# Substitutions in a nanobody designed against an acylphosphatase

Target, an acylphosphatase from the Patescibacteria group (possibly one domain of the protein): MSEKQSELHCIVTGRVQGVAYRNFVQAIAVDLSIKGFVANLPDGSVEVLAQGEYGVLKVFKNHLQKGPTEARVGTIYEEWREPSKEFERFTIL

Starting nanobody: DVQLQASGGGSVQAGGSLRLSCVASQNISSFNSLGWYRQVPGSQRERVALIYRGYIFYAGSVEGRFTISRDNAKNSIYLQMNNLKPEDSAVYYCRAARGTSYWGQGTQVTVSS

In silico complex, binder last:
Amino acid sequence: MSEKQSELHCIVTGRVQGVAYRNFVQAIAVDLSIKGFVANLPDGSVEVLAQGEYGVLKVFKNHLQKGPTEARVGTIYEEWREPSKEFERFTIL
Amino acid sequence: DVQLQASGGGSVQAGGSLRLSCVASQNISSFNSLGWYRQVPGSQRERVALIYRGYIFYAGSVEGRFTISRDNAKNSIYLQMNNLKPEDSAVYYCRAARGTSYWGQGTQVTVSS
Repeated sequence: MSEKQSELHCIVTGRVQGVAYRNFVQAIAVDLSIKGFVANLPDGSVEVLAQGEYGVLKVFKNHLQKGPTEARVGTIYEEWREPSKEFERFTIL
Repeated sequence: DVQLQASGGGSVQAGGSLRLSCVASQNISSFNSLGWYRQVPGSQRERVALIYRGYIFYAGSVEGRFTISRDNAKNSIYLQMNNLKPEDSAVYYCRAARGTSYWGQGTQVTVSS
């Protein structure tokens, strides 16, 4: 019986592109064994989709709010879901 | 390069205990994540226990029975496994991560009913 997985979908606003935000997110995801992706969106925001155990994803979300030194993170629009697709790793898109 | 050597596996009766050890070739305080994973043939490797900075996480199936710990002076990570059950039988792997994952070779744990 496998451990229950959750899915966290975030749209991260603020000064978050061109400041190594996606690299920061991927490194944290690797450390926490989270699967999914991070991508820049045309409107200047960053999309993050992360799958893992709920408690681990809460820690991950706190990192998203902090961001790397050069970022200025605004509002994070979050949605919690049941996973419908399996990811093998955490990818920068 | 980072080398991790896991040991302490073996055969034990249900209800018994084992202590796994993992020795790292580099200072373990340099990693953000230290953990134990397990795998049975034909299945994906699953997380058993994780130390991530100041947080500790356990798989629900082992919570209350297993304890992860570390000893920085010995560059070692431990898994104390109490009240073992047949479903705990697997190859156990230690892992360290700092943006990149490093894995030890496995140590077999076999629990007889």

The target site spans two helical stretches, one carrying A27, I28, V30, D31 and L32 and the other G55, V56, V59 and H63. Loop residues M1, S2, E3, S33, E53 and E86 complete it. Numbering is sequential along each chain and follows no antibody scheme. All structures and effects on binding here are estimates from structure prediction, and none is measured.

At the start, the nanobody's CDR2 lies against target L32, V56, V59 and H63, while CDR1 and CDR3 hydrogen-bond to target D31. Substitutions are always in the binder, and each trial is compared with the parent, the best design so far.

## Trial 1: R53N/G99L

R53N/G99L gives a large predicted loss, with no reliable pose. In the parent, R53 in CDR2 only grazes target I28 and H63, while G99 in CDR3 makes a backbone hydrogen bond to target D31. Leucine may crowd that close approach, though the two effects cannot be separated.

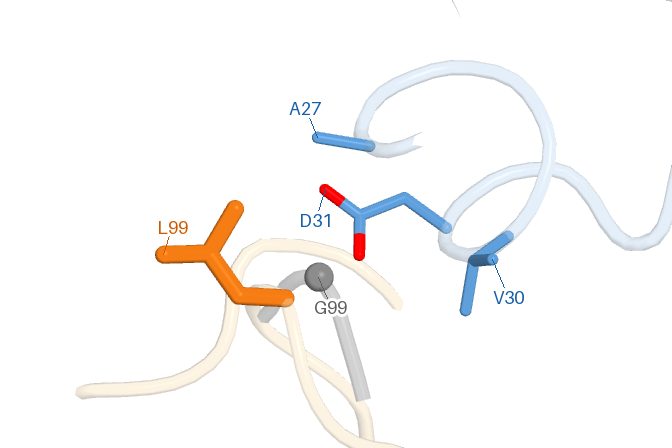
G99L near target A27, V30 and D31, with the old side chain in gray, the new one in orange and target residues in blue. The close-ups each come from a single predicted structure, whose polar contacts are dashed; some don't hold up in repeat predictions, and the text doesn't count them.

## Trial 2: Y52R/Y55K

Y52R/Y55K is predicted to be severely damaging, and its placement is uncertain. Both CDR2 tyrosines rest on target V59, and Y52 also meets target D31 and L32 and hydrogen-bonds to H63. Flexible, charged chains probably cover this largely nonpolar patch poorly, even with an aspartate nearby.

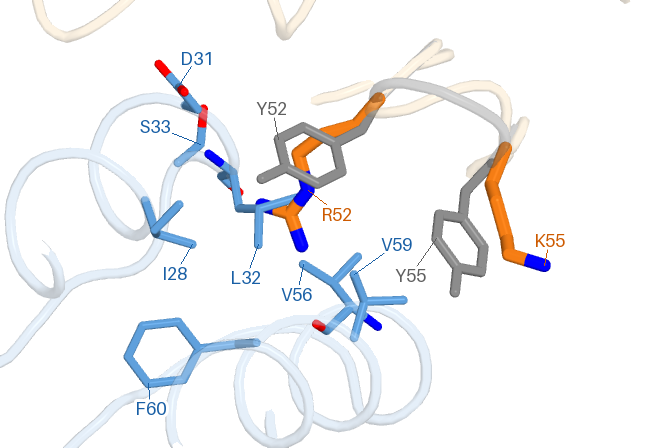
Y52R/Y55K laid onto the parent's pose, with target I28, D31, L32, S33, V56, V59 and F60.

## Trial 3: S30R/S33A/T100I

S30R/S33A/T100I comes out ahead in the prediction and becomes the parent. In CDR1, A33 still packs against target D31 but gives up serine's hydrogen bond to its backbone, and binder N32 stops packing there. Binder position 30 has no stable contact before or after, and position 100 still only brushes target V30. The contacts do not explain the gain.

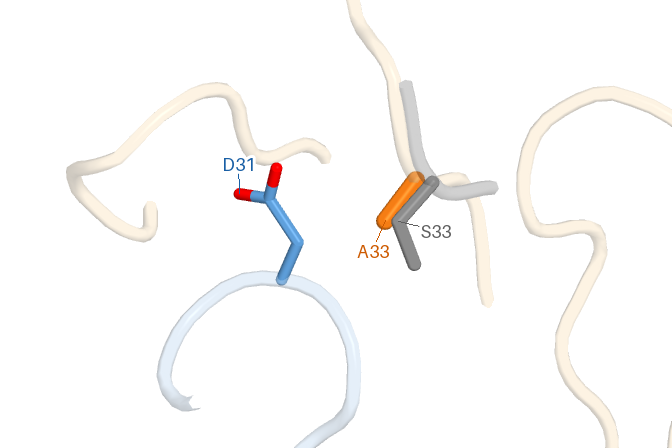
S33A beside target D31.

## Trial 4: L50R/A59N

L50R/A59N is predicted to destabilize the complex greatly, leaving no dependable pose. In the parent's CDR2, L50 packs against target L32 and A59 against target E3. Arginine would put a charge into a leucine-to-leucine contact, a plausible cost, though asparagine may contribute.

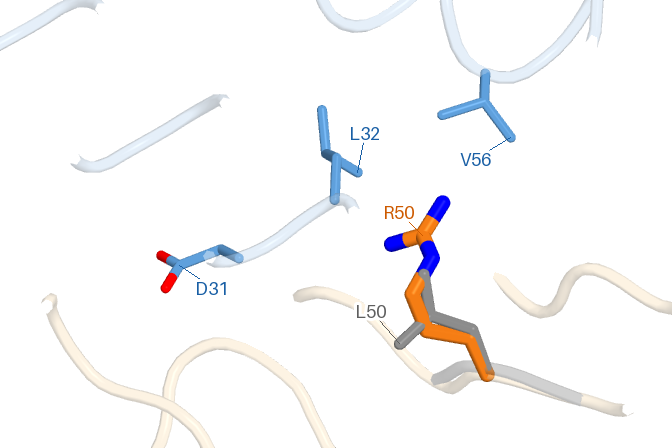
L50R laid onto the parent's pose, with target D31, L32 and V56.

## Trial 5: Y52F/R53L

Y52F/R53L is superior by the score, and both substitutions are carried forward. Binder F52 loses the hydrogen bond to target H63 but keeps all of tyrosine's packing partners and adds target I28. L53 only skims target H63. A ring without a hydroxyl may suit these nonpolar neighbors better, although the credit could be shared with L53.

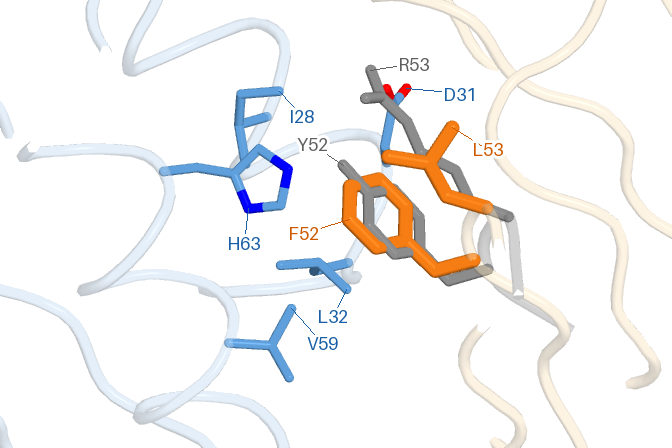
Y52F/R53L with target I28, D31, L32, V59 and H63.

## Trial 6: F52S/R98A/S101G

F52S/R98A/S101G falls far behind in the prediction, with no settled pose. Serine is too small to replace the ring that bridges both target helices, which is a likely cause. In the parent's CDR3, R98 bonds to target D31 through its backbone, which alanine could also do, and S101 hardly reaches target V30.

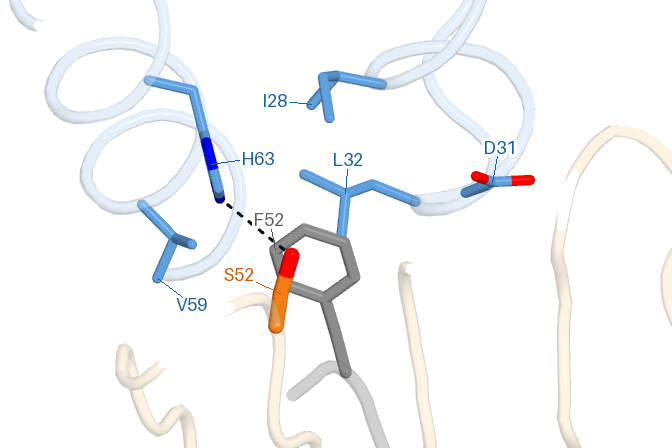
F52S with target I28, D31, L32, V59 and H63.

## Trial 7: R98Q/G99L/I100T

R98Q/G99L/I100T brings a large predicted loss and cannot be placed with confidence. The parent's R98 and G99 both offer backbone hydrogen bonds to target D31, while I100 is marginal. Threonine at 100 was compatible with the starting pose, so suspicion falls on the other two, especially the recurring G99L.

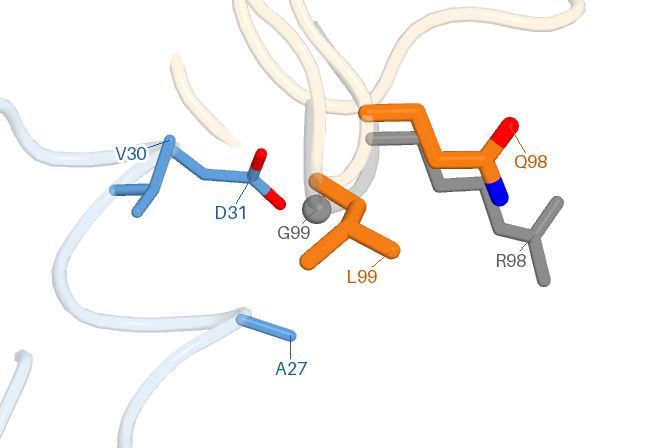
G99L/R98Q near target A27, V30 and D31.

## Trial 8: L50F/F52Y/S101L

L50F/F52Y/S101L is far inferior by the score. Binder F50 still meets target L32, and Y52 regains the bond to target H63 while losing I28. Binder L101 and A97 now pack against target V30 and D31, respectively, but binder F57 leaves target V59. The added bulk may shift CDR2 at a cost the new contacts do not repay.

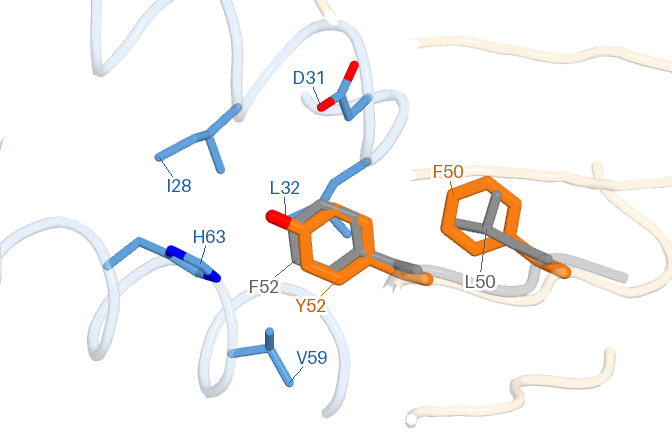
F52Y/L50F with target I28, D31, L32, V59 and H63.

## Trial 9: Y55G/G99M

Y55G/G99M is predicted to be highly damaging, and no trustworthy pose emerges. Glycine at 55 removes a ring from target V59, while methionine at 99 adds bulk where the binder backbone approaches target D31. Either could be responsible.

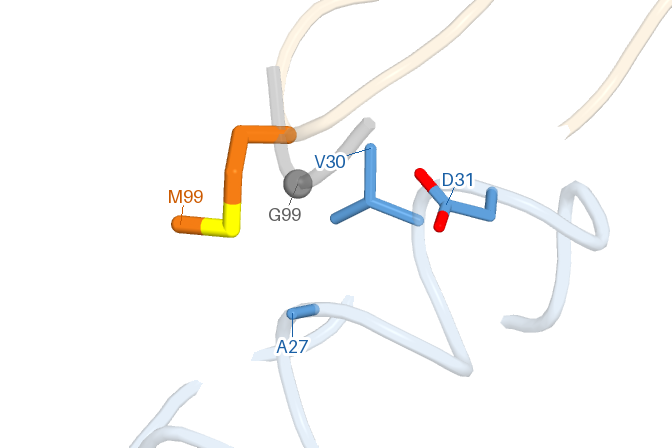
G99M near target A27, V30 and D31.

## Trial 10: Y55F/S101F

Y55F/S101F comes out far behind in the prediction. Binder F55 keeps the contact with target V59, and F101 touches target V30 as lightly as serine did. Binder R95, however, loses its hydrogen bond to the backbone of target D31. A large ring at 101 may disturb CDR3, though the visible change is modest for such a loss.

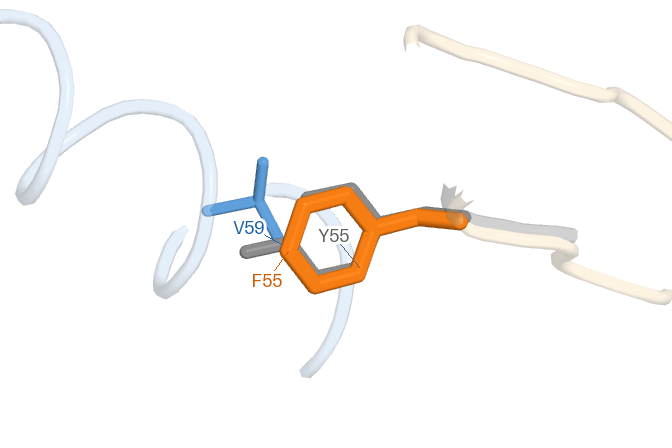
Y55F beside target V59.

## Trial 11: A33S/F57I/I100R

A33S/F57I/I100R is predicted to destabilize the complex substantially. Binder S33 recovers its hydrogen bond to the backbone of target D31, and R100 merely grazes target V30 and D31. In CDR2, F57 covers target V56 and V59, whereas I57 reaches only V56, and binder L50 also loses target L32. The thinner nonpolar packing plausibly outweighs the restored bond.

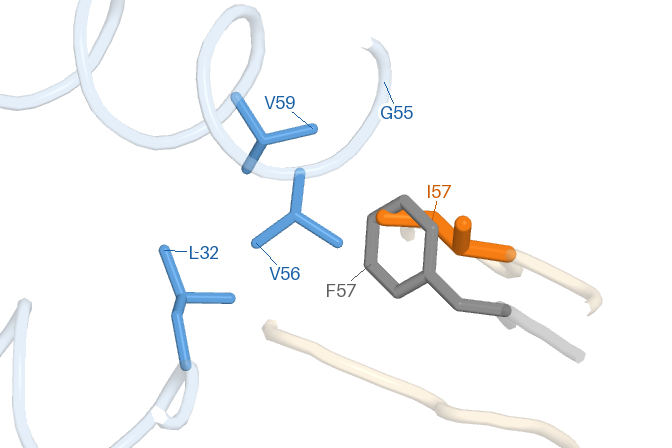
F57I with target L32, G55, V56 and V59.

## Trial 12: F57H/G99E

For F57H/G99E the predicted loss is large and the pose unresolved. Histidine offers the two target valines a smaller, more polar ring. Glutamate brings bulk and negative charge toward the acidic target D31. Both look unfavorable, and neither is tested alone.

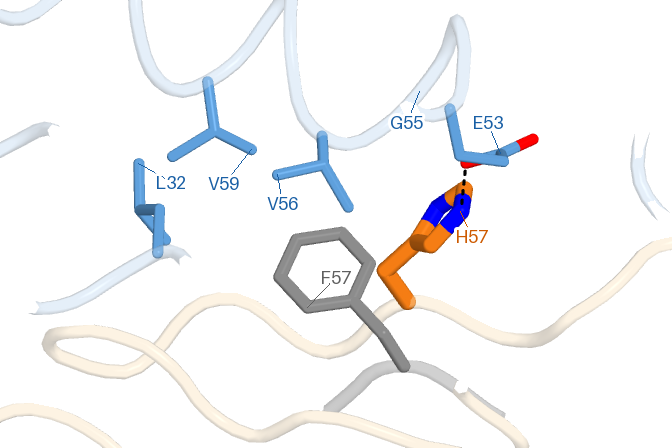
F57H with target L32, E53, G55, V56 and V59.

## Trial 13: F52Y/Y55F

F52Y/Y55F is inferior by the score. Binder Y52 again trades packing on target I28 for a hydrogen bond to H63, while F55 stays on target V59. This fits a preference for phenylalanine at 52, without clearing Y55F. The loss is smaller than in trials 8 and 10, hinting that their other substitutions, including the bulky ones at 101, add harm.

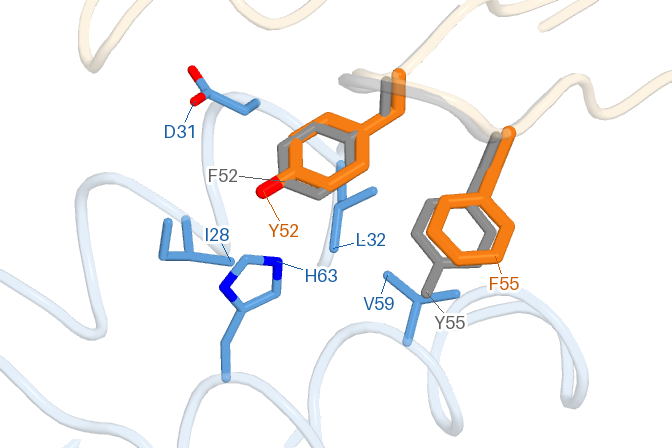
F52Y/Y55F with target I28, D31, L32, V59 and H63.

## Trial 14: F57S/R95N

F57S/R95N is predicted to be very damaging, with no convincing placement. Serine cannot span target V56 and V59 as the ring does. In the parent's CDR3, R95 hydrogen-bonds to target S33 and the backbone of V30 and D31, a network that asparagine is probably too short to reproduce.

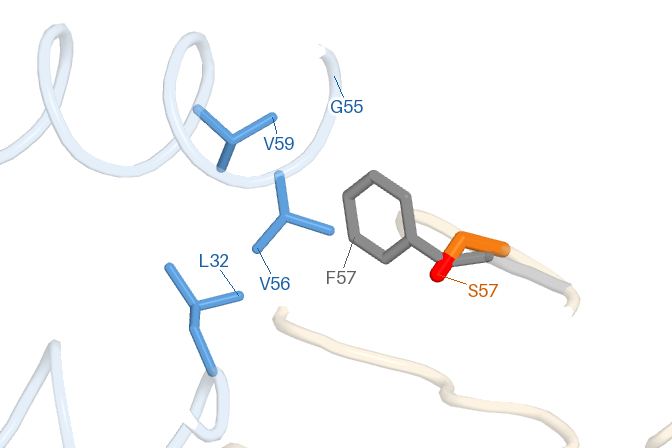
F57S laid onto the parent's pose, with target L32, G55, V56 and V59.

## Trial 15: A33L/F57R/R95K

A33L/F57R/R95K ends far behind in the prediction and lacks a reliable pose. Leucine may crowd target D31 where alanine fits, and arginine at 57 sets a charge against the target valines. Lysine at 95 keeps the charge but lacks arginine's broad array of hydrogen-bond donors. Any of these could contribute.

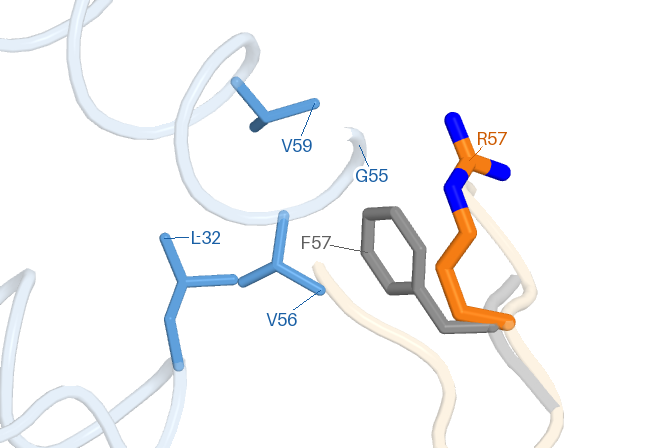
F57R laid onto the parent's pose, with target L32, G55, V56 and V59.

## Trial 16: G54T/S101A

G54T/S101A gives a predicted gain and becomes the parent. Position 54 in CDR2 makes no lasting target contact as either residue, and A101 brushes target V30 just as serine did. An effect on loop shape is possible, but the contacts leave the gain unexplained.

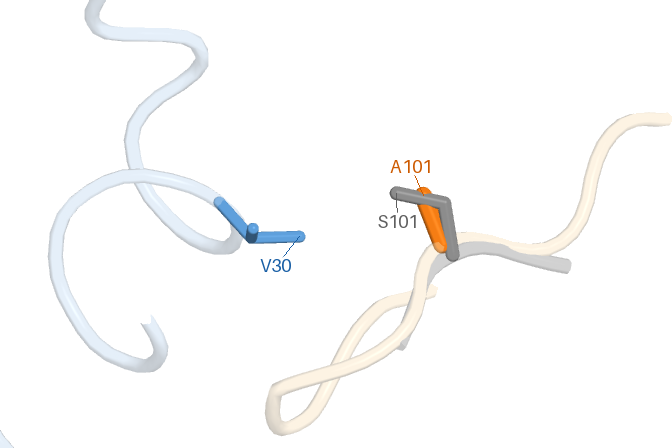
S101A beside target V30.

## The final design

The best design overall comes from trial 16. It carries S30R/S33A/Y52F/R53L/G54T/T100I/S101A, is far superior to the start by the score, and has a confidently predicted interface.

Final nanobody: DVQLQASGGGSVQAGGSLRLSCVASQNISRFNALGWYRQVPGSQRERVALIFLTYIFYAGSVEGRFTISRDNAKNSIYLQMNNLKPEDSAVYYCRAARGIAYWGQGTQVTVSS

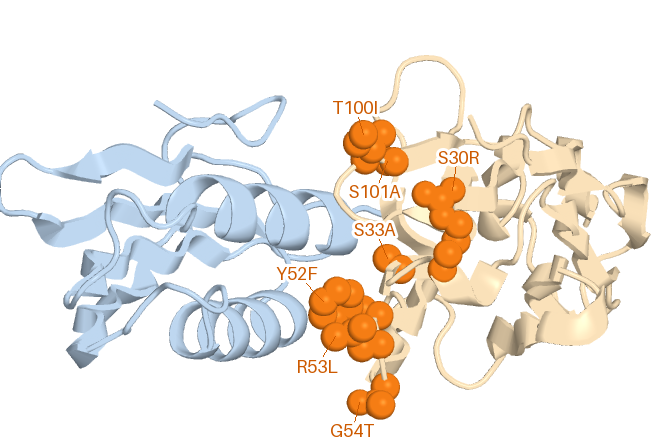
The final complex, with the target in pale blue, the binder in pale orange and side chains that differ from the start as orange spheres.

## What this target wants from a binder

The predictions favor nonpolar cover across the two target helices. Binder L50 meets target L32, F52 spans target I28, D31, L32, V59 and H63, Y55 rests on target V59, and F57 covers target V56 and V59. Every variant with a charged or small residue at these binder positions is predicted to do much worse.

Around target D31, they favor close polar contacts: hydrogen bonds from binder N32 and the backbone of R98 and G99, with the long side chain of R95 reaching the target backbone and S33. Small residues appear to suit binder positions 33 and 101, and glycine suits 99.

The framework completes the modelled interface, though these residues are never varied. Binder R47 forms a salt bridge with target E53, Y37 bonds to target S33, Q44 to target E86, and the backbone of G60 and S61 to target E3.

The predictions argue against replacing G99, shortening R95, adding bulk at 101, or giving up nonpolar packing for an extra hydrogen bond. Because every trial combines substitutions, each of these preferences remains an inference.